Student: The target is a putative pre-16S rRNA nuclease from Desulfurobacteriaceae: MKRVMALDVGFKKIGIAVSDPLLLTANPHSIIYRKSNKETFSKLLELIEKLDVGKIIIGIPISSEGKETKMAEKIKKFALKLDSFLKERGKKIEIVFIDESYSSLEAKELCRFLGKTEKEEIDDIAAALMLKEWLKVSTMY

The starting antibody Fv, numbered sequentially along each chain, is: VH: QVQLVQSGAEVKKPGASVKVSCKAFGYTFTDYTIHWVRQAPGQGLEWVGWIIPKLGVTNYAQKFQGRVTMTRDTSISTAYMELSRLRSDDTAVYYCARESLYNDPLDIWGQGTMVTVSS VL: DIQMTQSPSSVSASVGDRVTIACRASESVRYNLNWYQQRPGKAPQLLIYAASGLASGVPSRFSGSGSGTDFTLTINSLQPEDFATYYCQQDFGYTDTFGGGTKLEIK

What is the site like?

Tutor: It is mostly helical and rich in lysine, spanning target F11 and K12, S36 to F41, K70 to R89, and F97. All structures and binding effects here are computed, not measured.

Student: What comes of heavy-chain E to W at position 99 and D to N at position 104?

Tutor: The pair is predicted to be deleterious, so the start remains the current lead. Two negative charges go, but neither design docks reliably enough to explain the result.

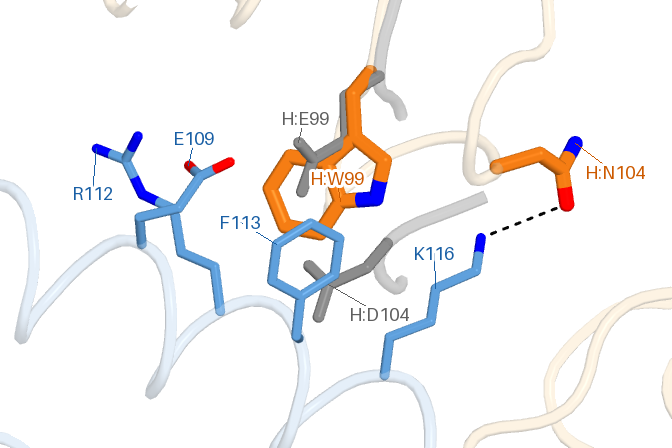
Heavy-chain W99 and N104 near target E109, R112, F113 and K116, with the old binder overlaid on the new pose; old side chains are gray, new ones orange and target residues blue. These views use one predicted model apiece and draw its polar contacts as dashes; the discussion ignores those that don't recur across predictions.

Student: And heavy-chain W to D at position 50 and I to K at position 52, with light-chain Y to L at position 94?

Tutor: This candidate comes out behind in the prediction and is dropped. Its placement is also uncertain, leaving no contacts to interpret.

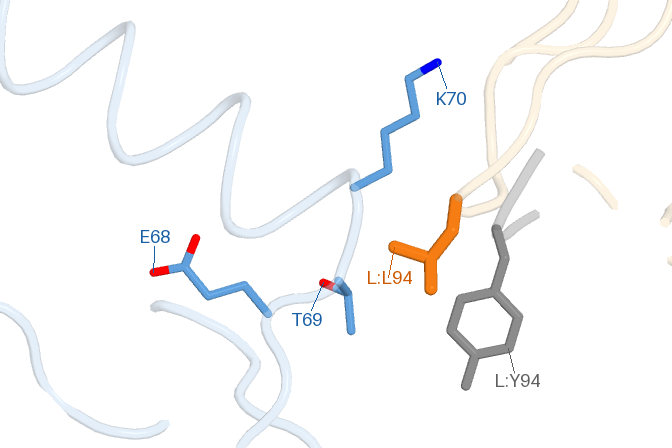
Light-chain L94 near target E68, T69 and K70, with the old binder overlaid on the new pose.

Student: What about light-chain R to G at position 30?

Tutor: Predicted affinity rises, making this the current lead. The antibody now has a defined pose, though the glycine makes no consistent target contact. Perhaps arginine's bulk or charge suits this basic surface poorly.

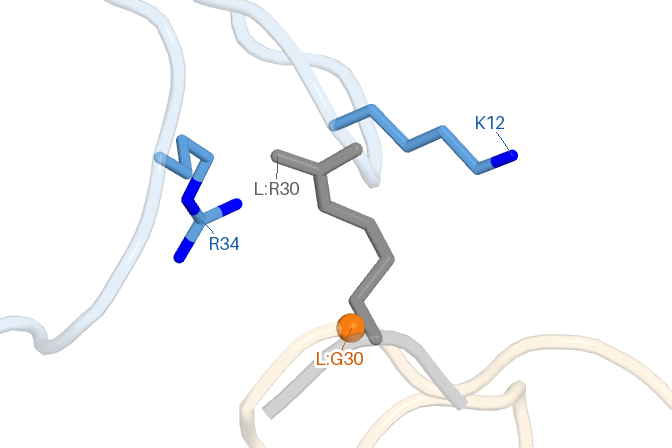
Light-chain G30 with target K12 and R34.

Student: Heavy-chain S to D at position 100, with light-chain D to W at position 91?

Tutor: They are predicted to be neutral and are not kept. Their respective hydrogen bonds to target K81 and K74 use the backbone and survive, while heavy-chain N103 and D104 lose hydrogen bonds.

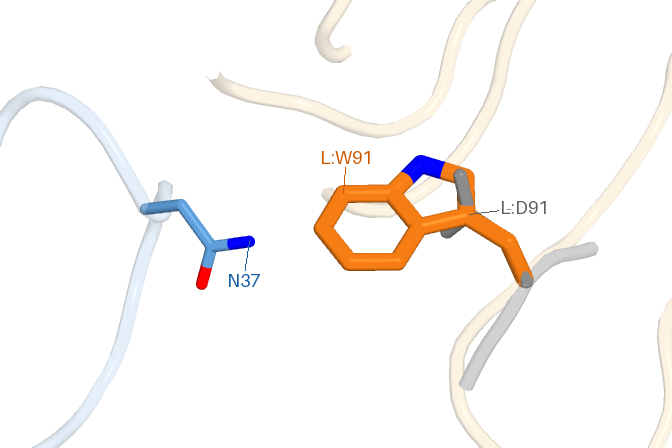
Light-chain W91 with target N37.

Student: How about heavy-chain V to T at position 57 and E to D at position 99, plus light-chain F to Y at position 92?

Tutor: The set is computed to be favorable and becomes the current lead. Threonine still rests against target E73. The shorter aspartate keeps salt bridges to target K77 and K81 but stops packing against them. Tyrosine retains contact with target F11, losing K12 and a backbone bond to K74. Gains elsewhere, including a salt bridge from heavy-chain K54 to target D83, may contribute.

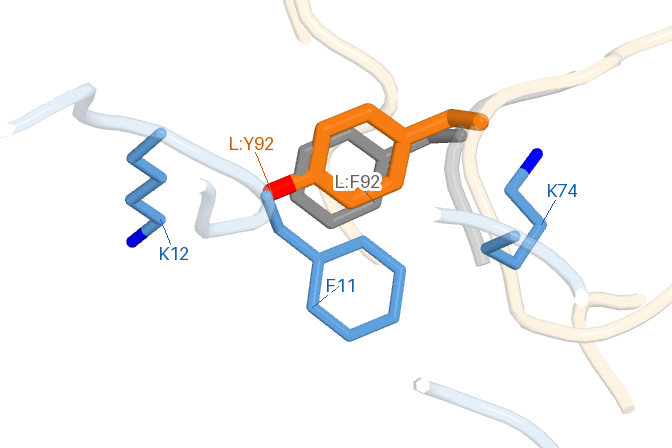
Light-chain Y92 with target F11, K12 and K74.

Student: And heavy-chain S to D at position 100, L to I at position 101 and N to Y at position 103?

Tutor: Together they are expected to enhance affinity, and all carry forward. Aspartate preserves the backbone bond to target K81. Isoleucine keeps leucine's contact with target S84, adding K81 and a backbone bond to N37. Tyrosine lies against target S36 and K38, where asparagine only grazes K38. Heavy-chain Y102 gains backbone bonds to target N37 and K38, suggesting that the whole CDR-H3 loop sits better.

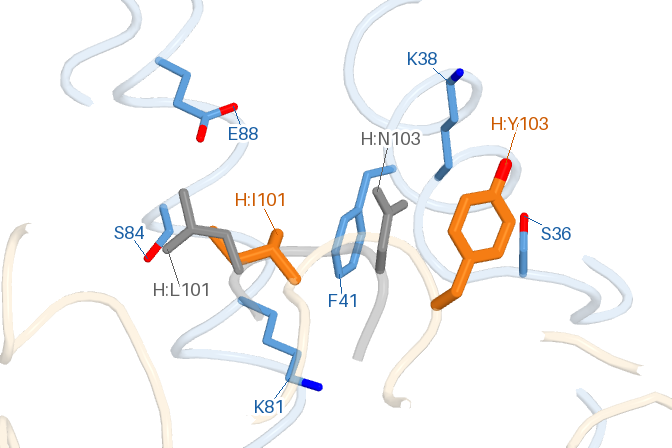
Heavy-chain I101 and Y103 with target S36, K38, K81 and S84.

Student: Heavy-chain D to Y at position 104, with light-chain Y to I at position 92?

Tutor: Predicted affinity falls sharply, and the current lead stays. No dependable pose remains. The aspartate's hydrogen bond to target N37 and salt bridge to K81 may be missed, as may the light-chain ring against target F11.

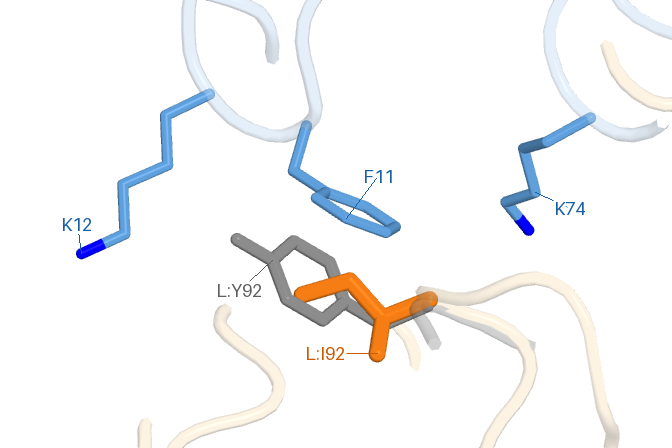
Light-chain I92 overlaid on the earlier pose, with target F11, K12 and K74.

Student: What about heavy-chain T to V at position 57 and Y to N at position 103?

Tutor: These reversions are computed to be unfavorable and are dropped. Valine touches target E73 but loses the K76 contact that threonine now makes. Asparagine trades tyrosine's packing for hydrogen bonds, while heavy-chain I101 and Y102 lose theirs to target N37, possibly a poor exchange.

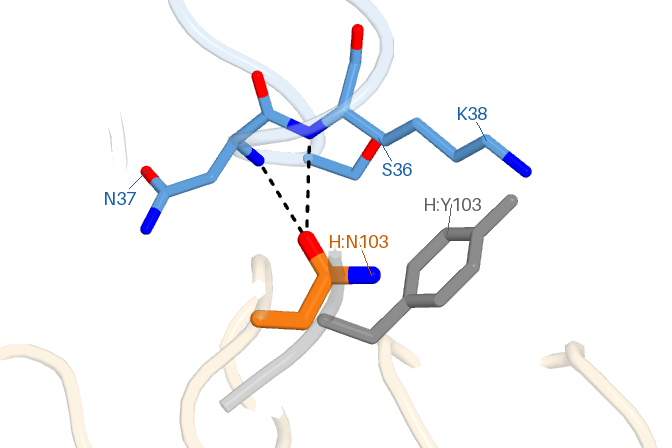
Heavy-chain N103 with target S36, N37 and K38.

Student: Heavy-chain T to V at position 33, with light-chain Y to K at position 31?

Tutor: This candidate comes out ahead in the prediction and becomes the current lead. Threonine's packing against target K77 gives way to faint contact with K77 and L80, and neither light-chain residue engages the target steadily. Heavy-chain D99 gains packing against target K81, but other contacts vanish, so the cause is unclear.

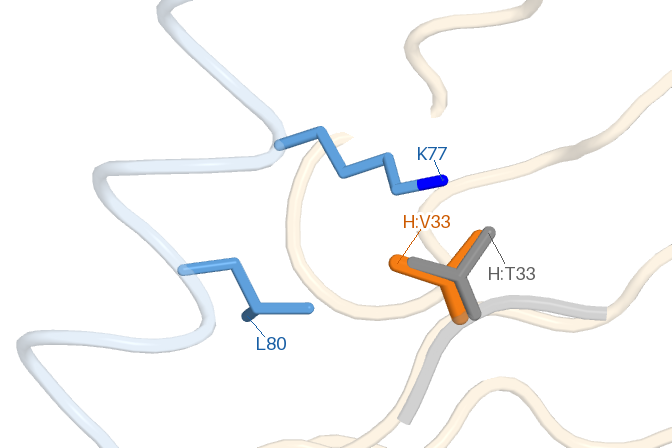
Heavy-chain V33 with target K77 and L80.

Student: And heavy-chain T to Q at position 58 and D to F at position 99?

Tutor: They are predicted to be strongly deleterious and are discarded. The antibody cannot be placed reliably. Threonine only brushes target E73, whereas aspartate pairs with target K77 and K81, so losing that charge seems the likelier cause.

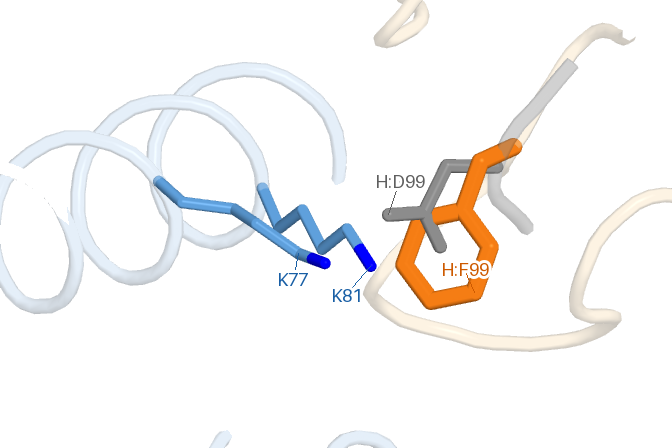
Heavy-chain F99 overlaid on the earlier pose, with target K77 and K81.

Student: Heavy-chain D to F at position 31 and Y to H at position 32?

Tutor: Predicted affinity holds about level, so the current lead stands. Phenylalanine keeps the contacts with target S84 and adds K87 and E88, without evident net benefit. Histidine, like tyrosine, merely skims target L80.

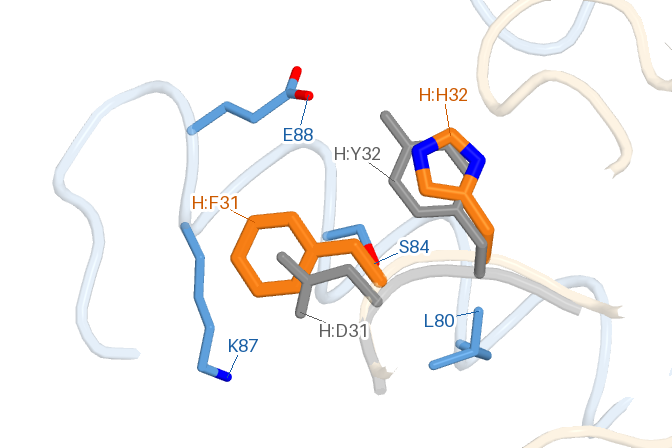
Heavy-chain F31 and H32 with target L80, S84, K87 and E88.

Student: How about heavy-chain Y to E at position 102, with light-chain Y to F at position 94?

Tutor: The pair is predicted to be neutral and is not adopted. Glutamate retains the backbone bonds and gains a salt bridge to target R89, perhaps offset by losing F85 packing and facing E88 with a like charge instead of a hydrogen bond. Phenylalanine covers target F11, K70 and M71 as tyrosine does.

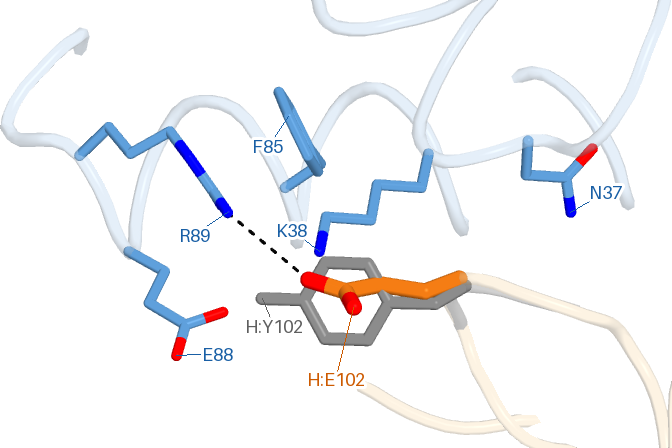
Heavy-chain E102 with target N37, K38, F85, E88 and R89.

Student: Heavy-chain D to L at position 104, with light-chain G to W at position 93?

Tutor: They are expected to reduce affinity greatly, and neither is kept. The pose becomes uncertain. Leucine cannot form the salt bridge to target K81, and tryptophan may crowd the spot where glycine's backbone bonds to target K74.

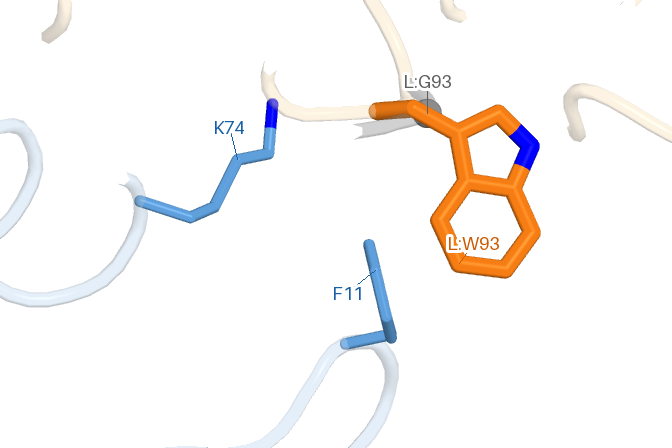
Light-chain W93 overlaid on the earlier pose, with target F11 and K74.

Student: And heavy-chain D to S at position 104, with light-chain Y to A at position 92?

Tutor: This candidate comes out far behind the current lead in the prediction. Serine hydrogen-bonds to target K81 but loses the salt bridge and the N37 bond. Alanine scarcely reaches target F11 and K74, both engaged by tyrosine. Either loss could matter.

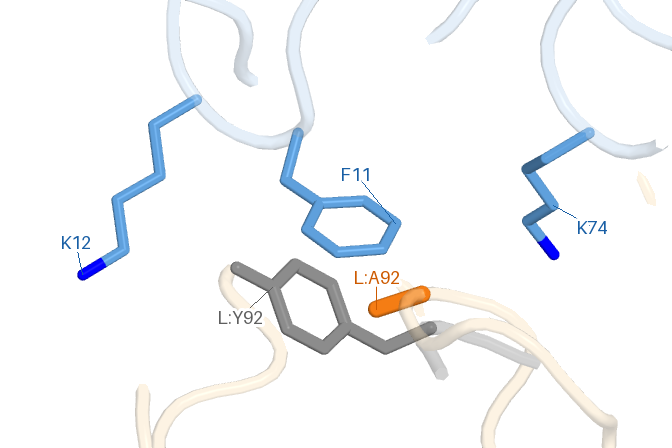
Light-chain A92 with target F11, K12 and K74.

Student: What about heavy-chain D to Q at position 100 and D to W at position 104, plus light-chain Y to I at position 94?

Tutor: The set is computed to be highly unfavorable and is dropped. Without a trustworthy pose, the cause is open, but it removes two acidic residues that contact target K81 and a ring covering target F11, K70 and M71.

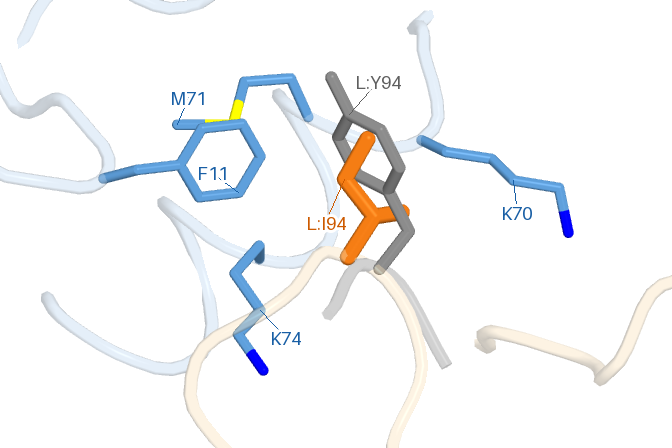
Light-chain I94 with target F11, K70, M71 and K74.

Student: Which candidate ranks highest overall?

Tutor: The one that adds heavy-chain V33 and light-chain K31, far ahead of the start in the prediction. It also carries heavy-chain T57, D99, D100, I101 and Y103, and light-chain G30 and Y92: VH: QVQLVQSGAEVKKPGASVKVSCKAFGYTFTDYVIHWVRQAPGQGLEWVGWIIPKLGTTNYAQKFQGRVTMTRDTSISTAYMELSRLRSDDTAVYYCARDDIYYDPLDIWGQGTMVTVSS VL: DIQMTQSPSSVSASVGDRVTIACRASESVGKNLNWYQQRPGKAPQLLIYAASGLASGVPSRFSGSGSGTDFTLTINSLQPEDFATYYCQQDYGYTDTFGGGTKLEIK

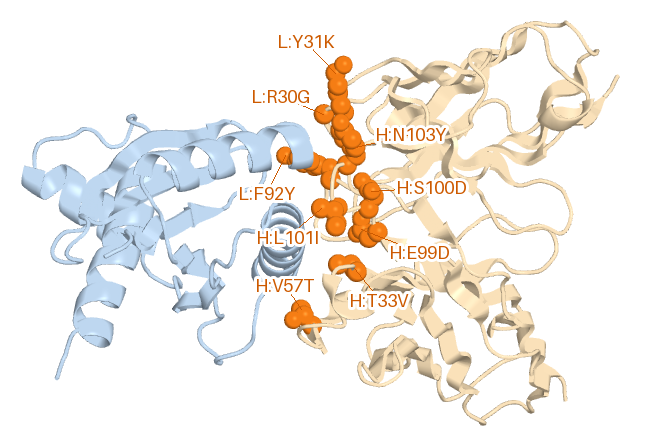
The whole complex, with the target pale blue, the binder pale orange and side chains that differ from the start as orange spheres.

Student: What does this target want from a binder?

Tutor: The predictions favor aspartates at heavy-chain 99, facing target K77 and K81, and at heavy-chain 104, facing target N37 and K81. They favor heavy-chain I101 and Y103 for packing, with backbone bonds to target N37 and K38. Hydrophobic heavy-chain W50, I52 and L55 cover the target helix from E73 to L80. In the light chain, they favor aromatic rings at 92 and 94 against target F11, and glycine at 30 and 93.

They argue against uncharged replacements at heavy-chain 99 or 104, losing those light-chain rings, and bulk at light-chain 93. Each warning rests on combined edits, so the individual costs remain inferences.